Side-chain changes in a minibinder against a Chloroflexota CoA-binding protein

We began with a 92-residue minibinder that laid a four-stranded sheet, a loop and a helix against a loop-rich surface of its target, a CoA-binding protein from Chloroflexota. Every structure and binding effect I describe was computed, and none was measured.

Here was the target: MADLIQFYAQEPVWAVVGASNDRRKYGNRIYRTLRSAGYTVYAINDHESQVEGDTAYARLADLPQIPTVVDMVIPPWNAQSVVEEAVTLGVKALWFQPGAENPAAIRWAKEQGLDVIEDCILVHHVQQSATTSPPPSLPQIGGGAGSPKTKVR

And here was the starting binder: MLEKIIKVFEKLLELLEENGFEILGTTGKIYSDNSAYFVIYLKIDEKRFVIIFLHPYNGGIEMNFRDDQRGMDEVFDKLFKIHDKAVEEVNQ

This is the structural model for those sequences.
């Protein structure tokens, strides 16, 4: 698992399925974190035309290019159709965040030849951005004196 | 710190039950470098569910949500108040 994390964390083109304008939601935190780290990140959300001021797309098939990694941040019961679309499009890896895992969809995706990561990108810090950018600062975990409460507003 | 997030998680579960939330299940992961996250699956009513993600972030313990519904503001506000209380009680 750690080798897959290191390998795919260097990939420059991502989609976040479940990216949202609602800063209370995990998909918003992930989208903003990857974007600030210098990745090309597409927001997949079928209820919004924009996320954090960027164009959002309803489906992976609508993206201007095929992402290498699809970050899954939706409830598990919504995962199957997205996974099937990712396989059809030739996505290389699915990255399931904690609480998004769908065991049957994961098993099926592995049978189709996709790499699957089941881990929290925020806790482990993304190691590097795209190879042509200066290395981004990773999000900090722990440690700040007088840290704010976790609510976003 | 690992000890702090575990205590917040345990207090959060207690307060969620005290406030009438139905906990469907929990999971989590503790890493060898002492980082951790916890997940709580909640049933709000017959049609609404919320997945709570509890993790360290920016020197604190952040709570984020995962759902597929609109109009969850009142539920989220109540959950944030409960989370704030859990953090406060652990910090005492």
């Amino acid at each position: 698992m750690a080798d897959l994390i290191q390998f795919y964390a260097q990939e420059p083109v991502w989609a976040v399925v479940g990216a949202s304008n609602d800063r209370r939601k995990y998909g918003n935190r992930i989208y903003r974190t990857l974007r600030s780290a210098g990745y090309t990140v597409y927001a997949i959300n079928d209820h919004e035309s924009q996320v954090e001021g960027d164009t959002a797309y309803a489906r992976l098939a609508d993206l201007p290019q095929i992402p290498t990694v699809v970050d899954m941040v939706i409830p598990p019961w919504n995962a199957q159709s997205v996974v099937e679309e990712a396989v059809t499009l030739g996505v290389k890896a699915l990255w399931f965040q904690p609480g998004a895992e769908n065991p049957a969809a994961i098993r099926w995706a592995k049978e189709q030849g996709l790499d699957v990561i089941e881990d929290c990108i925020l806790v482990h810090h993304v190691q590097q951005s795209a190879t042509t950018s200066p290395p981004p600062s990773l999000p900090q975990i722990g440690g700040g004196a007088g840290s704010p409460k976790t609510k976003v507003r | 710190m690992l000890e702090k997030i575990i205590k917040v998680f345990e207090k959060l579960l207690e307060l969620l039950e005290e406030n009438g939330f139905e906990i469907l299940g929990t999971t989590g992961k503790i890493y060898s470098d002492n980082s951790a996250y916890f997940v709580i699956y909640l049933k709000i009513d017959e049609k609404r569910f919320v997945i709570i993600f509890l993790h360290p972030y920016n020197g604190g313990i952040e709570m984020n949500f995962r759902d597929d519904q609109r109009g969850m503001d009142e539920v989220f506000d109540k959950l944030f108040k409960i989370h704030d209380k859990a953090v406060e009680e652990v910090n005492q």

On the binder's fourth strand, F65 made backbone-to-backbone hydrogen bonds with target R24 and Y26, while R66 reached among target Y26, V73, I74, P75 and G99. Binder Y37, V39 and F53 gathered around target P98, and the binder's second helix covered target R24. Salt bridges joined binder K29, E62, D67 and D73 to target D119, R29, K25 and R24, respectively. Each step mutated the best binder so far, which I call the current lead.

1. Where F53W was made, predicted affinity slipped. On the third strand, phenylalanine had rested against target Y26, P98 and C120. Tryptophan gave up C120 and added a hydrogen bond to the P98 backbone. The binder shifted and made some new contacts, but its V39 left target P98 and its I51 left target W77. The larger ring probably fitted only at its neighbours' expense. We kept the starting design.

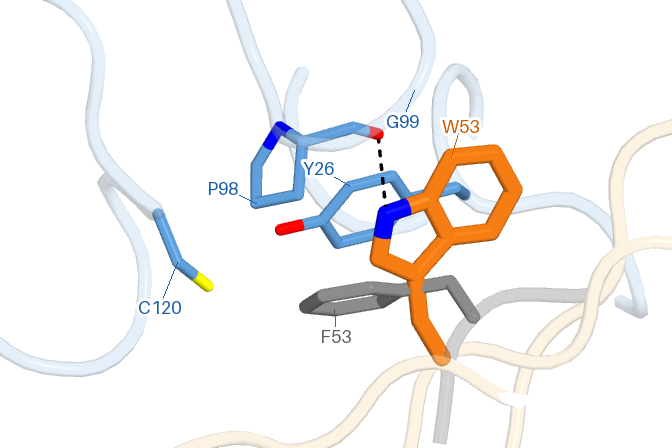
F53W is shown with the old side chain in gray, the new one in orange, and target Y26, P98, G99 and C120 in blue. These views use one predicted model apiece and draw its polar contacts as dashes; the text counts only contacts that most of the models share.

2. For A36I, the direction of predicted binding was downward. This second-strand alanine had no lasting contact with the target, and the variant could not be placed reliably, so the contacts offered no explanation. The mutation was dropped.

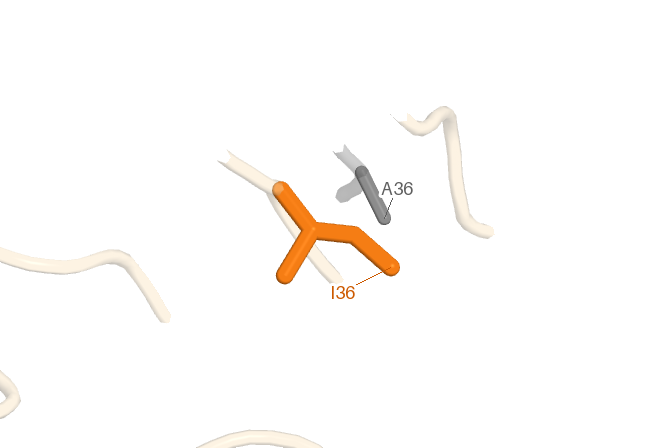
A36I is shown with no target residue near enough to draw.

3. The F65L complex was predicted to hold together more tightly than that of the current lead. Leucine preserved the backbone hydrogen bonds to target R24 and Y26 but lost the ring's packing against R24. In the adjusted pose, binder D77 formed a salt bridge with that arginine, and binder D68 met target W77. Removing the ring may have let the helix settle better around R24. We carried F65L forward.

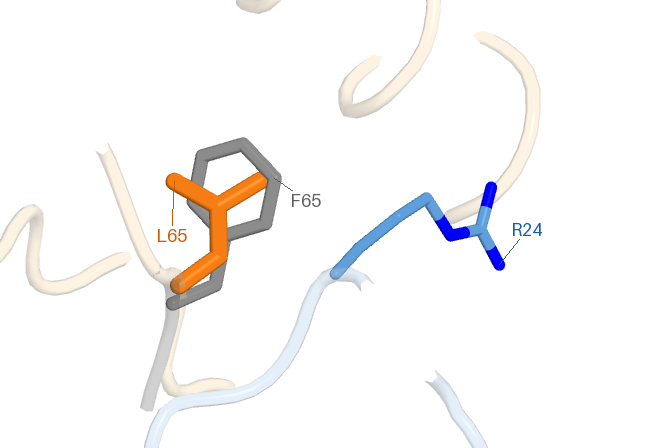
F65L is shown beside target R24, with the old binder laid onto the new pose.

4. The S35I/F80D variant lost a great deal of predicted affinity. On the second strand, isoleucine turned a glancing contact with target V123 into real packing. On the helix, aspartate hardly reached target R24, where phenylalanine had lain against it. Binder N64 also lost target K25, and binder R66 lost its hydrogen bond to target V73 and its packing on P75. An opposite charge may have been a poor substitute for a ring against arginine, but neither mutation was tested alone. Both were discarded.

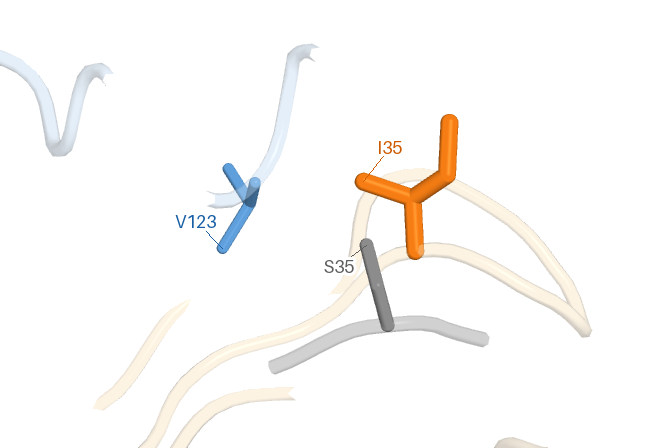
S35I is shown beside target V123.

5. With L65Y/F80Y, the computed call was weaker binding than the current lead. Binder Y65 kept the backbone hydrogen bonds and added packing against target R24 and K25, while Y80 lay against R24 as phenylalanine had. So extra contact did not guarantee a gain. A ring at 65 may have undone the benefit of leucine, although the new hydroxyl at 80 could also have mattered. We kept neither.

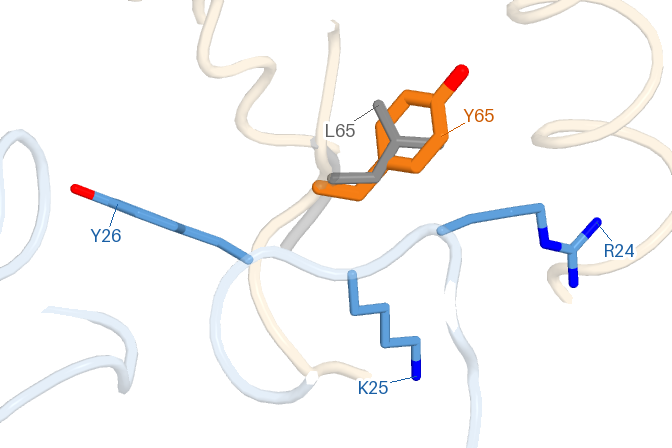
L65Y is shown with target R24, K25 and Y26, the old binder overlaid on the new pose.

6. When D67S was made, modelled affinity fell. This loop aspartate had formed a salt bridge with target K25, whereas serine only grazed K25 and P75. Binder N64 also came away from K25. In this setting, serine apparently offered little in exchange for the lost charge pair, and the current lead stood.

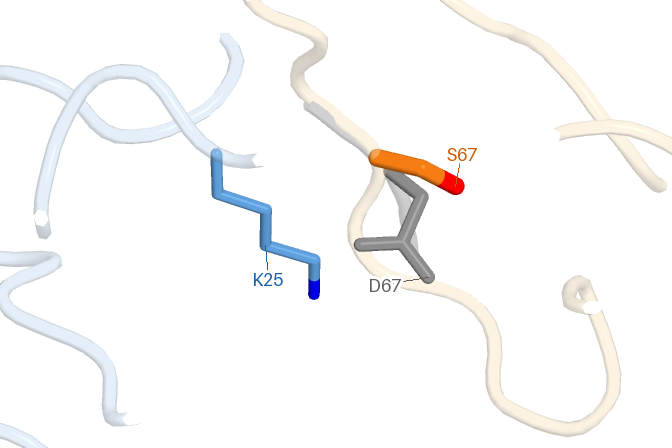
D67S is shown beside target K25.

7. For F76Y, predicted binding showed no real movement either way. Both rings lay against target R24 and K25 from the binder's second helix, and the hydroxyl added no new partner. We stayed with phenylalanine.

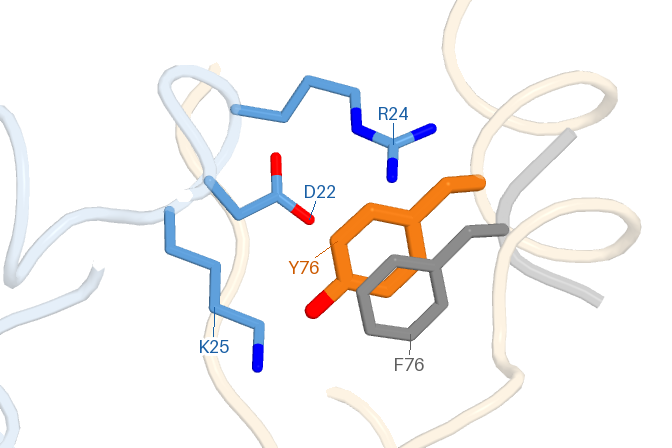
F76Y is shown with target D22, R24 and K25.

8. The R66I complex was predicted to be far tighter than that of the current lead. Arginine had hydrogen-bonded to the backbone of target V73, P98 and G99. Isoleucine surrendered those bonds and the packing on G99, yet still nestled against target Y26, V73, I74 and P75. As the pose moved, binder V39 and I51 closed onto G99, while binder N64 and D68 lost their packing on target K25 and W77, respectively. Why might that trade pay? Burying a charge is costly, and a compact hydrophobic residue probably suited this largely nonpolar pocket better. R66I joined F65L in the current lead.

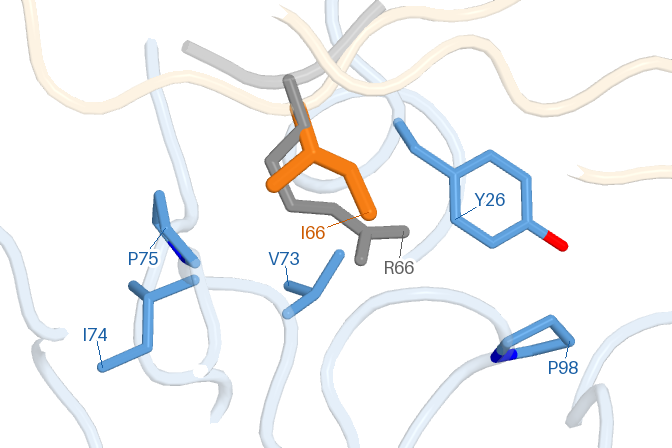
R66I is shown among target Y26, V73, I74, P75 and P98, with the old binder laid onto the new pose.

9. The F53L variant roughly kept its predicted affinity. Leucine held target Y26 and P98 but no longer reached C120. Meanwhile binder Y31, H55 and Y57 picked up target H124, Y26 and L122, respectively, which may have compensated. This position seemed to tolerate shrinking better than growing. We retained F53.

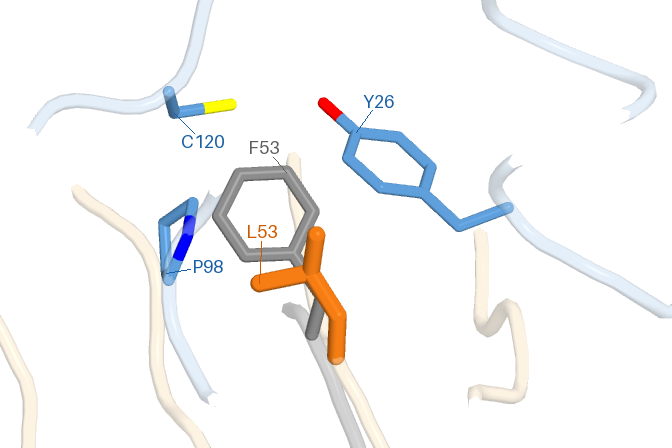
F53L is shown with target Y26, P98 and C120.

10. With Y41M, the computed call was much weaker binding. In the current lead, this second-strand tyrosine sat against target G99. Methionine touched target W77 instead, and binder R70 lost its hydrogen bond to target H47. Glycine leaves the backbone exposed, and a flat ring plausibly covered it better than a flexible chain could. Tyrosine stayed.

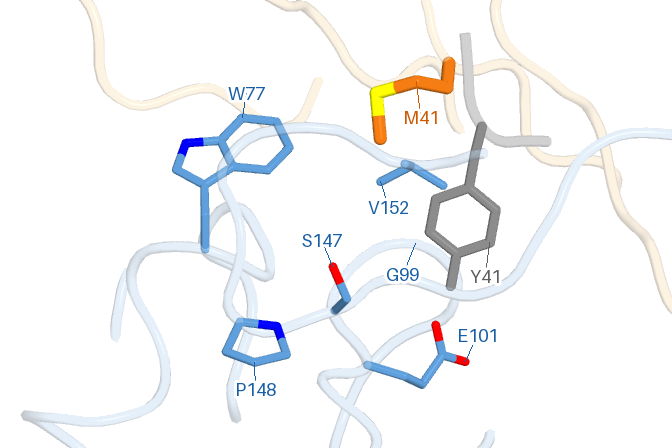
Y41M is shown with nearby target residues, including W77, G99 and E101.

11. Where F38Y was made, predicted affinity was essentially preserved. Phenylalanine at this second-strand position had no consistent target partner, and tyrosine merely brushed target I141, outside the main site. That was probably too little to matter, and we left the mutation behind.

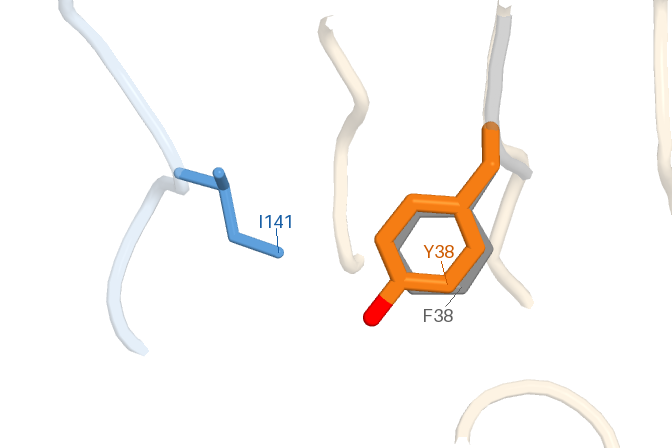
F38Y is shown near target I141, the old binder overlaid on the new pose.

12. For T27S/N64L, the predicted direction was steeply downward. Neither threonine nor serine at 27, on the first strand, engaged the target steadily. On the fourth strand, leucine kept asparagine's contact with target Y26 and added R29. But the binder shifted and its loop loosened: D67 lost the salt bridge to target K25, and D68 lost both its packing on target P75 and its hydrogen bond to N78. Those losses probably outweighed the added packing, and the pair was rejected.

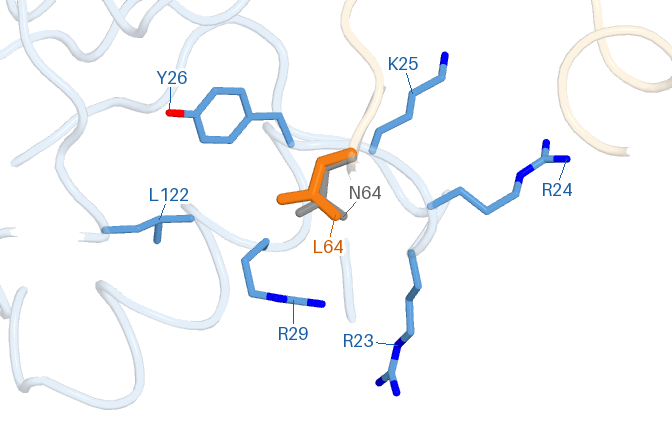
N64L is shown with target R23, R24, K25, Y26, R29 and L122.

13. The T27S/F53L complex was predicted to be about as tight as that of the current lead. Serine again found no steady partner, and leucine again held target Y26 and P98 without C120. Binder N64 gained a hydrogen bond to the target R24 backbone, while binder R70 lost its bond to target H47. Since F53L alone had been neutral, T27S looked harmless, which pointed toward N64L as the likelier trouble in step 12. The current lead was unchanged.

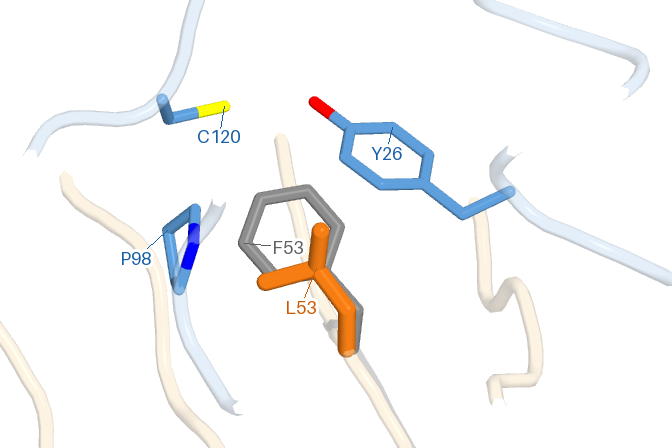
F53L, from the T27S/F53L pair, is shown with target Y26, P98 and C120.

14. The P56I variant gained predicted affinity. Neither residue at this third-strand position made sustained contact with the target, but the pose changed, and binder I51 gained packing on target P76 and W77. Proline restricts the backbone and lacks the amide hydrogen used in sheet pairing, so replacing it may have let the strand sit better. We added P56I to the current lead.

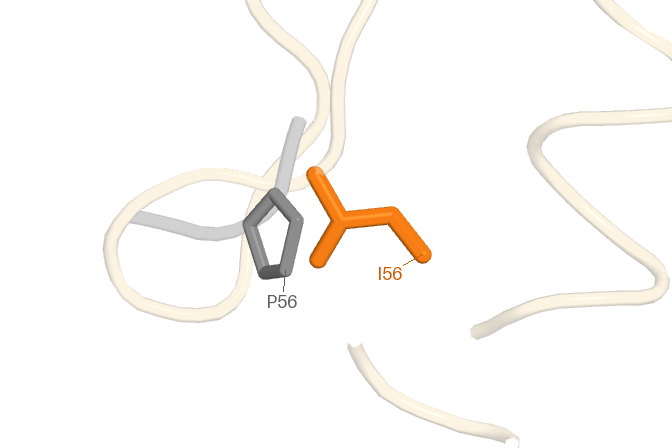
P56I is shown with no target residue close enough to appear.

15. With L65R, the computed call was about unchanged. The backbone hydrogen bonds to target R24 and Y26 survived, and arginine added a salt bridge to target D22. It also lay against target K25, bringing like charges together, while binder V39 and I51 lost target G99 and P75, respectively. Gains and losses seemed to cancel, so leucine remained.

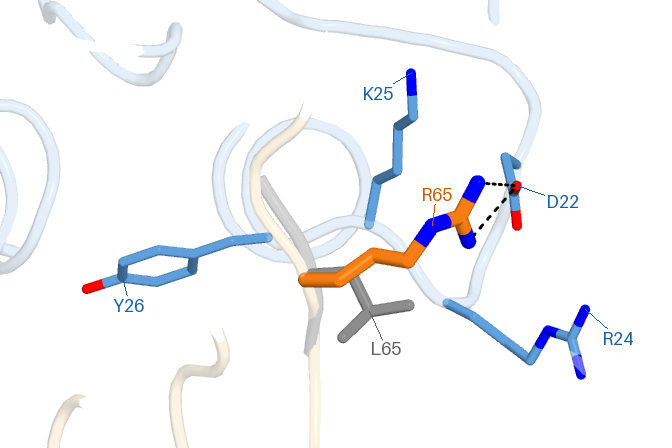
L65R is shown with target D22, R24, K25 and Y26.

16. Where N64L/D67S was made, predicted affinity climbed. Leucine kept the contacts that asparagine by then had with target K25 and Y26, and added R29. Serine replaced the salt bridge to K25 with a backbone hydrogen bond to the same residue. Remember that each mutation had appeared in a losing variant. Perhaps serine suited a loop position that leucine favored and aspartate could not accommodate. However, the current lead had also changed since those steps, so I could credit only the pair in this background. Both were carried forward.

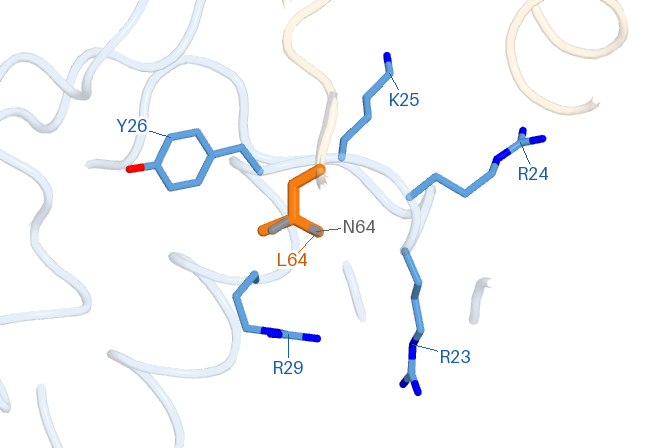
N64L is shown with target R23, R24, K25, Y26 and R29, the old binder laid onto the new pose.

17. For Y57F, predicted binding stayed roughly level. Either ring on the third strand leaned against target R29, suggesting that the hydroxyl contributed little. We kept tyrosine.

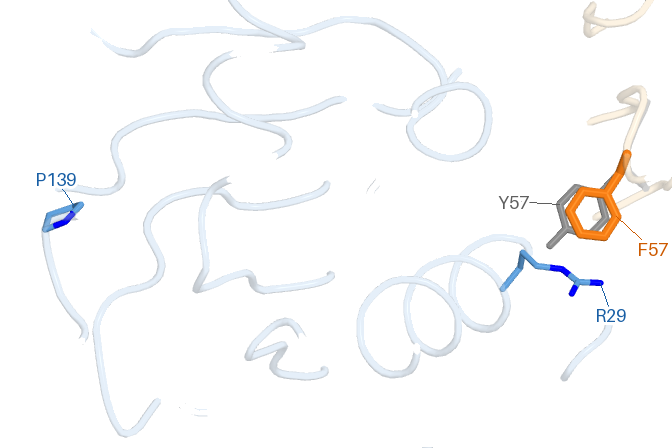
Y57F is shown with target R29 and P139.

The best design overall was therefore P56I/N64L/L65/I66/S67 in its changed region, reached through P56I/N64L/F65L/R66I/D67S. It was predicted to bind far better than the starting design, and its interface was modelled with confidence.

Here was its sequence: MLEKIIKVFEKLLELLEENGFEILGTTGKIYSDNSAYFVIYLKIDEKRFVIIFLHIYNGGIEMLLISDQRGMDEVFDKLFKIHDKAVEEVNQ

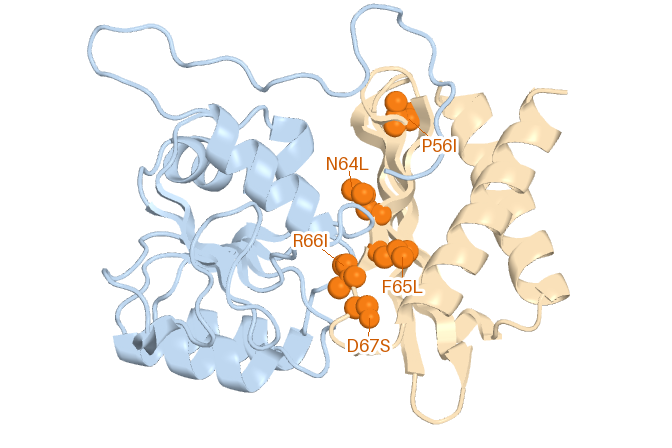
The whole final complex is shown with the target in pale blue, the binder in pale orange, and the side chains that differ from the start as orange spheres.

So what did this target want from a binder? The predictions favored a fourth strand hydrogen-bonded through the backbone at 65 to target R24 and Y26, with leucine or arginine there in preference to a ring. Above all, they favored a compact hydrophobic residue at 66, against target Y26, V73, I74 and P75. Across the sheet, they favored tyrosine at 41 over target G99, phenylalanine or leucine at 53 beside target P98, and isoleucine over proline at 56. Leucine at 64 came out ahead only alongside serine at 67.

Around that core, the best model had binder rings at 76 and 80 against target R24 and at 57 against target R29, with acidic partners for both arginines and binder K29 and Y31 on target D119. The predictions argued against arginine at 66, tryptophan at 53, methionine at 41 and isoleucine at 36, and, less certainly, against trading the ring at 80 for an acid or loosening the binder's loop from target K25.